The target was a MoaD/ThiS family protein from Methanosarcinales.

Target sequence: MEITVSICTNVVQRECITVDESSTYDDVLERFDINPETVVVLQNDAPQPFDKIVLPDGEITILVIASGG

Starting binder sequence: GENRMELIELIREIIRLYKRNPEEFEEAVKKFAKAEDEESRERLAREFLGKRLGDSASDEYVDRLTKAFISFFKAFRDNAKKFLKFFKIQAKSQ

Backbone model:
């Protein structure tokens, strides 16, 4: 399935990628080589647990917290 | 902007409140986790957040921050230890 991911640092970078339908938010973070301890993952107006299978609809936002810049 | 942008800012505020006084935040979260039901947990969270924001924060803002806080806690499966571990990592990474 295709998903849209916005990576929010000081700027917003949008990417469209294809993932397996059993993919979790952890798998998405690994795809971008992002340390899960440094981010919050948001989808459908809510933070999402990393071990949950990605919801089929809605843009995924990876909010980078730790670096600040 | 959008609902997404508001959620982002509310999450940033929660993290800022932790950094301001980590021990008080941790004690509050442990009490929230022991609440008997969701209504009690929300009431405890609202009381804590309202007190920390002070009199200048509107009731509407405190309400929105409380709902974001509860949603954020649910992303950690209502597990206070996992939730607080995330915050401890953020504070030490600076």
């Amino acid at each position: 399935m295709e998903i849209t991911v916005s990576i929010c640092t000081n700027v917003v970078q949008r990417e469209c990628i294809t993932v397996d339908e059993s993919s979790t938010y952890d798998d998405v973070l690994e795809r971008f080589d992002i340390n899960p301890e440094t981010v919050v993952v948001l989808q459908n107006d809510a933070p999402q647990p990393f071990d949950k299978i990605v919801l089929p609809d809605g843009e995924i936002t990876i909010l980078v917290i730790a670096s600040g810049g | 902007g959008e609902n997404r942008m508001e959620l982002i800012e509310l999450i940033r505020e929660i993290i800022r409140l932790y950094k301001r006084n980590p021990e008080e935040f941790e004690e509050a979260v442990k009490k929230f986790a022991k609440a008997e039901d969701e209504e009690s947990r929300e009431r405890l969270a609202r009381e804590f957040l309202g007190k920390r924001l002070g009199d200048s924060a509107s009731d509407e803002y405190v309400d929105r921050l409380t709902k974001a806080f509860i949603s954020f806690f649910k992303a950690f499966r209502d597990n206070a230890k996992k939730f607080l571990k995330f915050f401890k990592i953020q504070a030490k990474s600076q």

All structures and binding outcomes were computational predictions, and none was measured experimentally.

## Design 1

The predicted effect of I11V and F76Y on target engagement was a large reduction relative to the starting binder, which remained the working design. Ile11, in the binder's first helix, had rested against target Val40, Leu42 and Leu63, whereas binder Phe76 had no stable contact. Valine shortened a hydrophobic side chain and tyrosine added a hydroxyl, but the variant could not be placed reliably and the cause was unresolved.

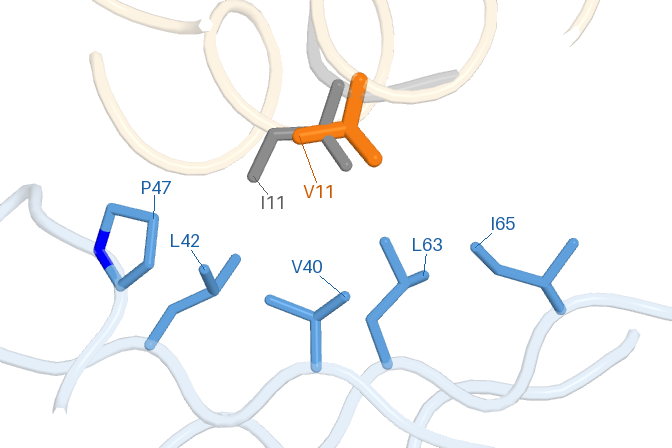
I11V near target Val40, Leu42 and Leu63, with the old side chain gray, the new one orange and target residues blue. Here and below, any dashes link polar atoms that lie close in one sampled model; a bond that most other predictions lack is treated as absent in the text.

## Design 2

For the R4A, A68F and Q90N variant, predicted binding improved, and it became the working design. In the binder's fourth helix, Phe68 reached target Pro47, which alanine had not engaged. Binder Ala4 still touched target Thr61 but gave up arginine's hydrogen bond to it and salt bridge to Glu59. In the fifth helix, Asn90 preserved glutamine's hydrogen bond to the target's Glu37 backbone and contact with Ile65, while Lys85 gained a salt bridge to Glu37. Aromatic stacking on proline may have helped, although no replacement was isolated.

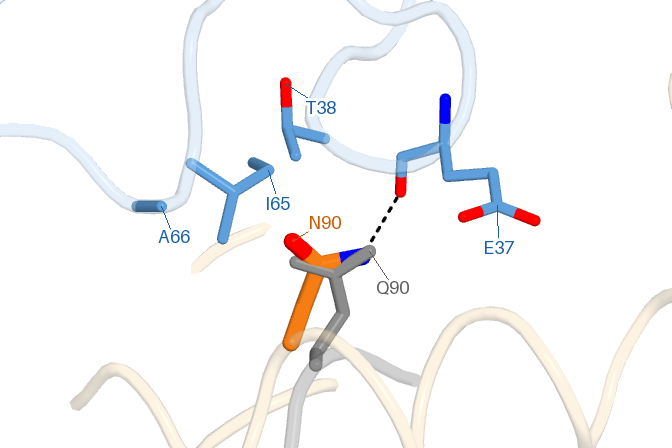
Q90N beside target Glu37, Thr38, Ile65 and Ala66.

## Design 3

The replacements I11V, I15V and S71A left the binder's predicted hold neither tighter nor looser, and were not kept. In the first helix, Val11 retained target Val40 and Leu63 but lost Leu42, and Val15 only grazed Ile65. Binder position 71 remained marginal to target Pro47. Modest trimming of this hydrophobic face thus appeared tolerable here.

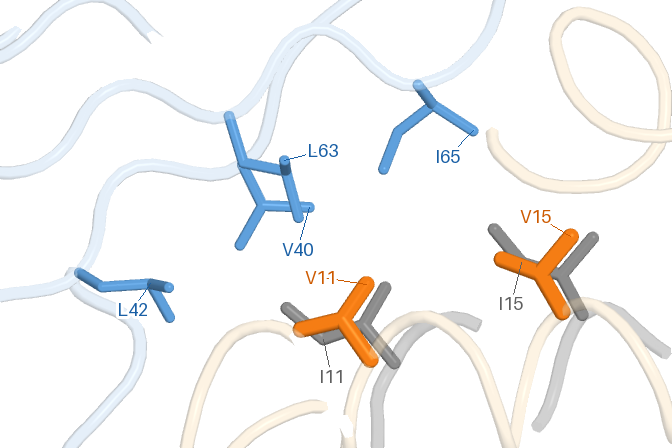
I11V and I15V near target Val40, Leu42, Leu63 and Ile65.

## Design 4

With F86L and N90Q, the modelled complex seemed far more loosely bound, and the working design stood. Binder Phe86 had covered target Val40 and Ile65, while Asn90 had bonded to the Glu37 backbone. No dependable binding arrangement emerged. Glutamine had made that same bond in the starting binder, which suggested, without establishing, that losing the aromatic ring mattered more.

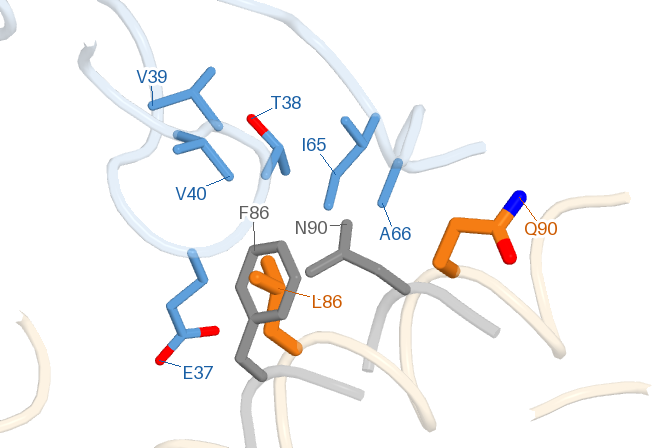
F86L and N90Q near target Glu37, Val40 and Ile65.

## Design 5

For I11L, F86L and Q94F, predicted binding worsened greatly, and none was retained. Binder Ile11 and Phe86 had both contacted target Val40, whereas the terminal Gln94 had only brushed Ile65 and Gly69. The variant's position on the target was uncertain. Reshaping both side chains around Val40 may have spoiled their fit despite preserving their hydrophobicity.

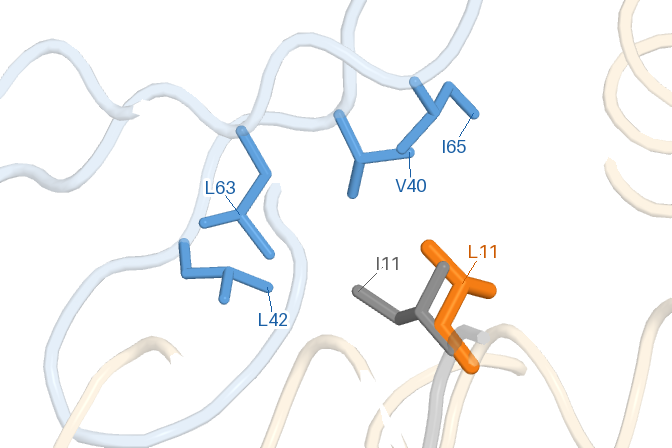
I11L near target Val40, Leu42, Leu63 and Ile65.

## Design 6

The computed effect of L7F, I8V and I11L was reduced engagement, so the working design was unchanged. In the first helix, Phe7 kept leucine's contacts with target Leu42 and Asp45, and Val8 still met Leu63. Leu11 retained Val40 but exchanged Leu42 and Leu63 for Ile65. Leucine branches farther from the backbone than isoleucine and may have fitted less well, although its neighbours had also changed.

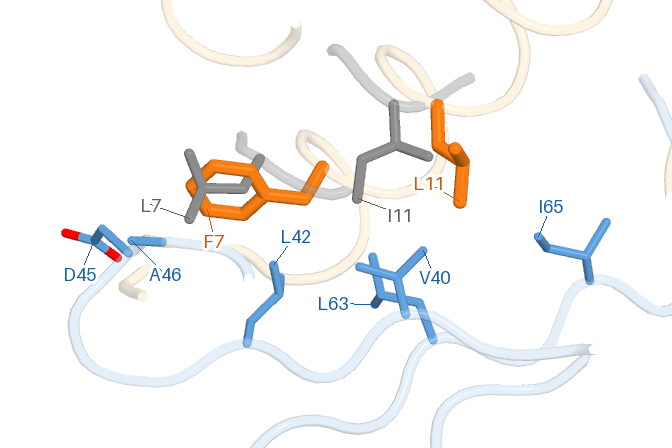
I11L and L7F near target Val40, Leu42, Asp45 and Ile65.

## Design 7

For the K85E and S93E variant, predicted binding deteriorated sharply, and both replacements were discarded. In the fifth helix, Lys85 had formed a salt bridge with target Glu37, and Ser93 had lain against Ala66. The model yielded no trustworthy placement. Repulsion between binder Glu85 and target Glu37 was a plausible cause, as was crowding a charged Glu93 against the nonpolar alanine.

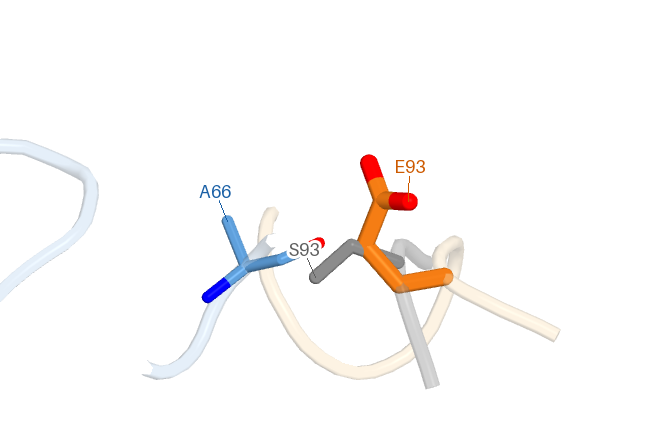
S93E beside target Ala66.

## Design 8

The replacements I11L, R12I and R77M made the predicted hold much looser and were dropped. Binder Ile11 had occupied the target's hydrophobic patch, and Arg12 had lacked a stable partner. Arg77, in a binder loop, had lain against target Pro49 and formed a salt bridge with Asp51, which methionine could not reproduce. That loss or the reshaping at position 11 may have contributed, but the new contacts could not be determined.

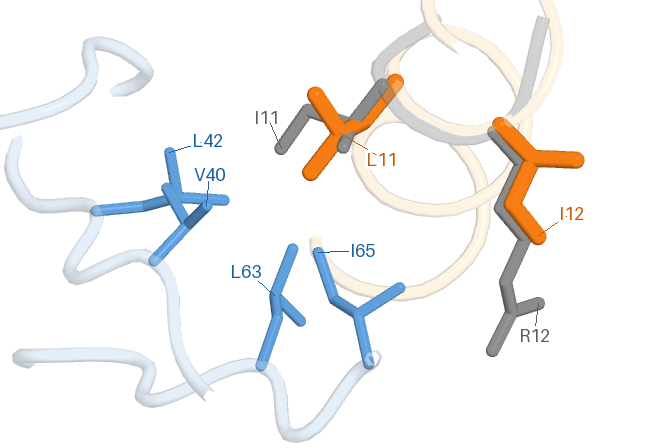
I11L and R12I near target Val40, Leu42, Leu63 and Ile65.

## Design 9

With I8L, S71A and R77H, the modelled complex seemed about as tightly bound, and the working design was retained. Binder His77 stayed against target Pro49 and replaced the Asp51 salt bridge with a hydrogen bond, suggesting that a full positive charge was dispensable. Binder Leu8 still met target Leu63, and Ala71 remained peripheral. Binder Ile11 shifted from target Leu42 and Leu63 to Ile65, which Ile15 no longer engaged.

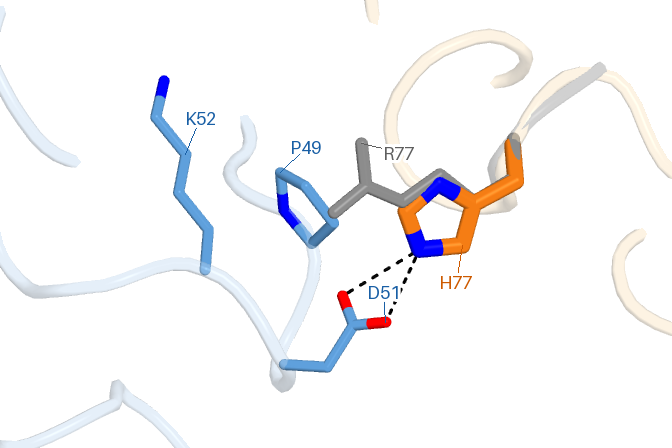
R77H near target Pro49, Asp51 and Lys52.

## Design 10

For F72H, N90G and Q94N, predicted binding worsened markedly, and none was carried forward. Phe72, in the binder's fourth helix, had covered target Val40 and Pro47, a nonpolar surface probably less suited to histidine. Glycine removed the side chain that had reached the target's Glu37 backbone and may have destabilized the fifth helix, while binder position 94 had contributed little. Without a reliable model of the complex, these remained inferences.

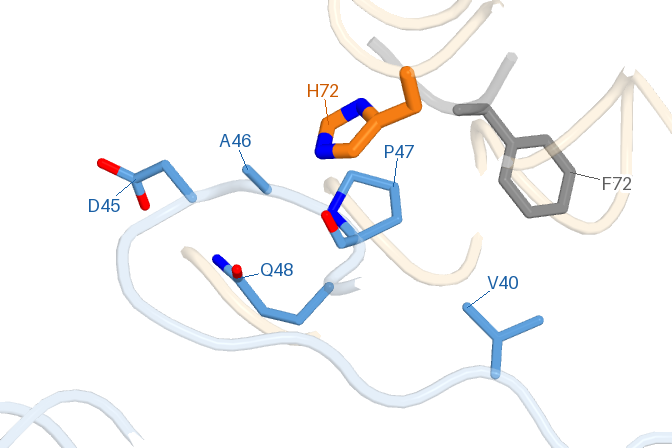
F72H laid onto the working design's pose, near target Val40 and Pro47.

## Design 11

The predicted effect of A4H, I8W and Q94Y was reduced engagement, leaving the working design in place. Binder His4 added target Cys8 to its Thr61 contact, Trp8 left Leu63 for Ile65, Gly68 and Gly69, and Tyr94 found no lasting partner. Binder Ile11 lost target Leu42 and Leu63, and Ile15 lost Ile65. The bulky tryptophan may have fitted poorly, but the same losses had occurred without a penalty in design 9.

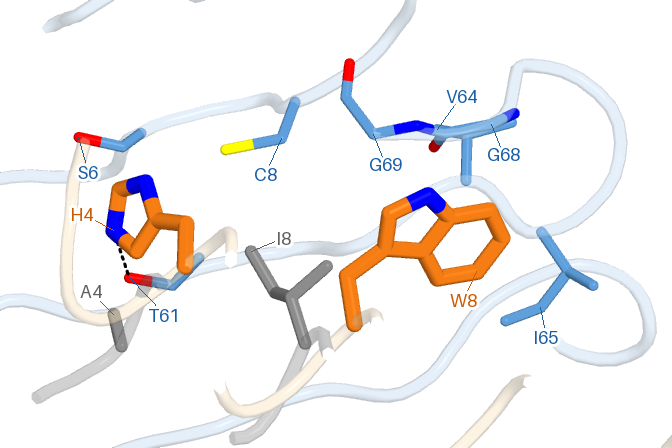
I8W and A4H near target Cys8, Thr61, Ile65, Gly68 and Gly69.

## Design 12

For the F72L, F86I and S93W variant, predicted binding deteriorated, and it was set aside. Binder Leu72 preserved the contacts with target Val40 and Pro47. Binder Ile86 kept target Ile65 but moved from Val40 to Thr38 and Val39, Trp93 scarcely reached Ala66, and Asn90 lost its hydrogen bond to the Glu37 backbone. These changes pointed to a poorer seating of the fifth helix.

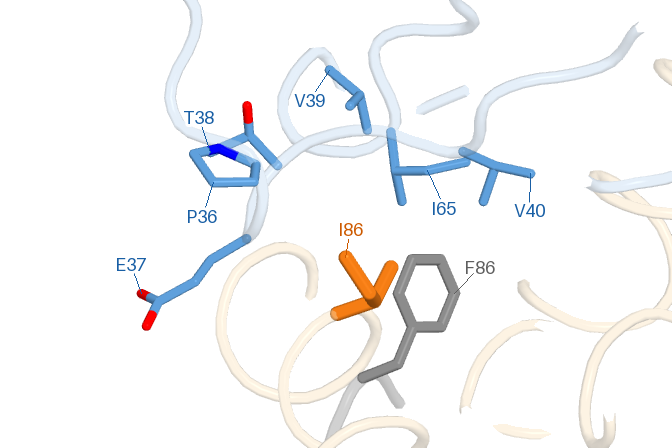
F86I near target Thr38, Val39, Val40 and Ile65.

## Design 13

The replacements F72L, R77K and N90S loosened the predicted hold and were not adopted. Binder Leu72 maintained its contacts with target Val40 and Pro47, and Lys77 preserved both the Pro49 contact and the Asp51 salt bridge. Binder Ser90 lost the bond to the target's Glu37 backbone and only skimmed Ile65. Serine's shorter reach was therefore the most evident explanation, although it was not tested alone.

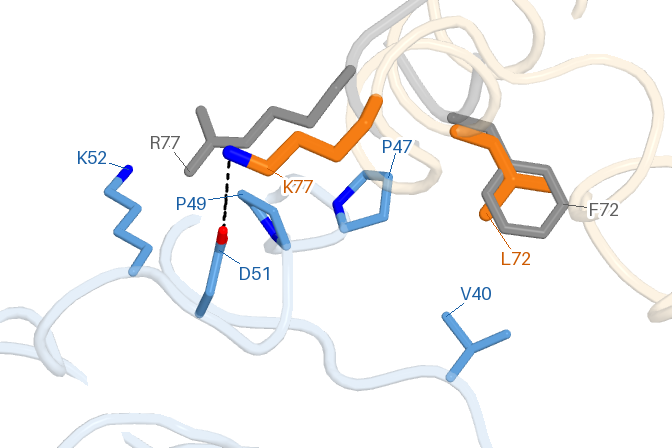
R77K and F72L near target Val40, Pro47, Pro49 and Asp51.

## Design 14

With A4P, L7F and F72Y, the modelled complex seemed far more loosely bound, and the working design stood. Binder Pro4 exchanged target Thr61 for Cys8, Phe7 kept Leu42 but lost Asp45, and Tyr72 remained against Val40 and Pro47. Proline may have disturbed the start of the first helix, or tyrosine's hydroxyl may have suited the nonpolar site poorly. The contacts alone did not explain so large a decline.

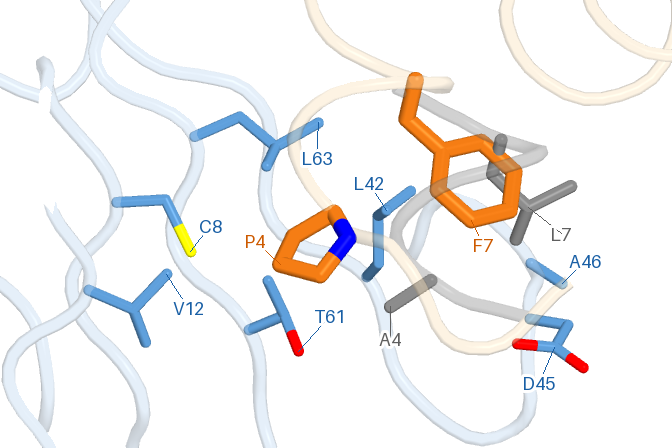
L7F and A4P near target Cys8, Leu42, Asp45 and Thr61.

## Design 15

For I8L and F72L, predicted binding improved, and this variant became the working design. Binder Leu8 moved from target Leu63 to Ile65, while Leu72 kept Val40 and Pro47. Elsewhere in the first helix, Met5 gained target Cys8, Ile11 traded Leu42 for Ile65, Leu7 lost Asp45 and Ile15 lost Ile65. Both replacements had appeared separately in designs that brought no gain, so the benefit may have depended on their pairing or on the absence of the other changes.

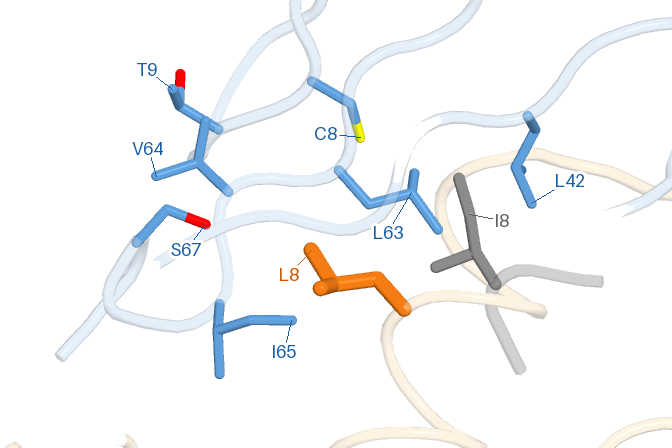
I8L near target Cys8, Leu63 and Ile65.

## Design 16

The computed effect of L10I, F76Y and R77H was improved engagement, and all were carried into the working design. Binder His77 retained target Pro49 and hydrogen-bonded to Asp51 in place of arginine's salt bridge. Binder Tyr76 lightly touched target Phe50, Ala75 gained Pro49, and position 10 remained out of contact. A closer fit around Pro49 may have helped, but R77H had not improved design 9 and F76Y had accompanied the decline in design 1, so neither could be credited alone.

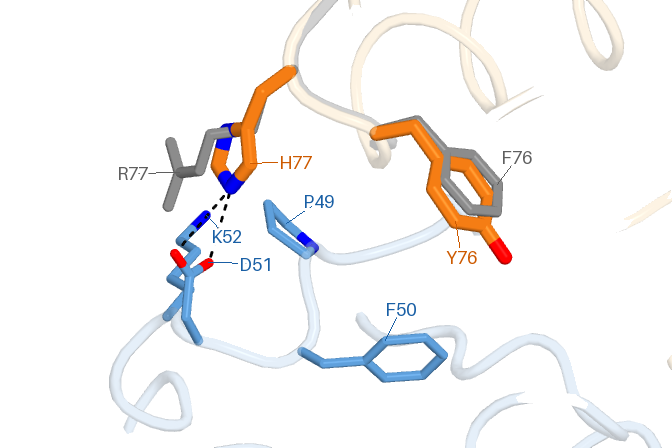
R77H and F76Y near target Pro49, Phe50 and Asp51.

## Design 17

For the N3R, K31R and E42I variant, predicted binding persisted essentially unchanged, and the working design was kept. Arg3, near the binder's amino terminus, only brushed target Asp45, with no salt bridge despite their opposite charges. Positions 31 and 42, in the second and third helices, had no stable target contacts before or after, consistent with the neutral outcome.

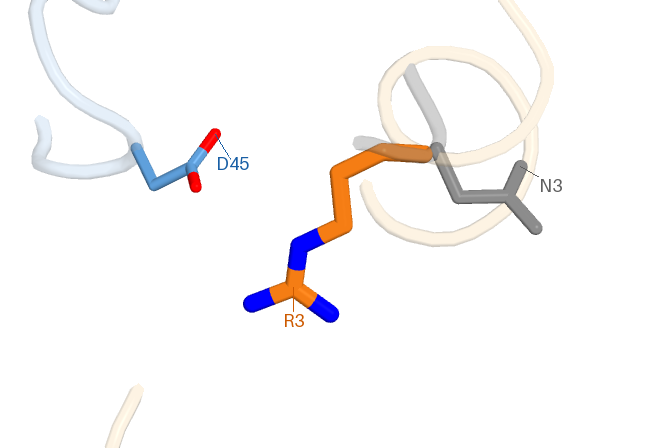
N3R beside target Asp45.

## Final design and target preferences

Design 16 was the best overall, with a confidently modelled interface and far better predicted binding than the starting binder. It carried R4A, I8L, L10I, A68F, F72L, F76Y, R77H and Q90N.

Final binder sequence: GENAMELLEIIREIIRLYKRNPEEFEEAVKKFAKAEDEESRERLAREFLGKRLGDSASDEYVDRLTKFFISLFKAYHDNAKKFLKFFKINAKSQ

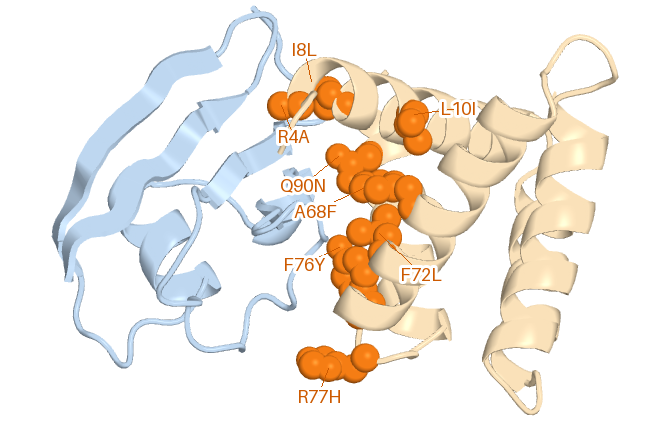
The final complex, with the target pale blue, the binder pale orange and side chains differing from the start shown as orange spheres.

The predictions favored hydrophobic coverage of target Val40, Leu42, Pro47, Leu63 and Ile65. Binder Leu8 and Ile11 supplied medium-sized aliphatic side chains against Leu63 and Ile65, Phe68 covered Leu42 and Pro47, Leu72 bridged Val40 and Pro47, and Phe86 spanned Val40 and Ile65. The small binder Ala75 fitted against target Pro47 through Pro49, while Ala4 and Met5 met Cys8.

Around this patch, the predictions favored polar partners: binder Lys85 for the charge of target Glu37, an amide at position 90 for its backbone, and a hydrogen-bond donor such as His77 for Asp51. Binder Arg12 also bonded to target Ser67 and the Ile65 backbone in the final model.

Predicted binding declined in designs with binder phenylalanine at 7, tryptophan at 8, leucine at 11, polar rings at 72, methionine at 77, glutamate at 85, aliphatic replacements at 86, very short residues at 90 or larger ones at 93. These were the choices to avoid, with the caveat that each had been tested only alongside other replacements.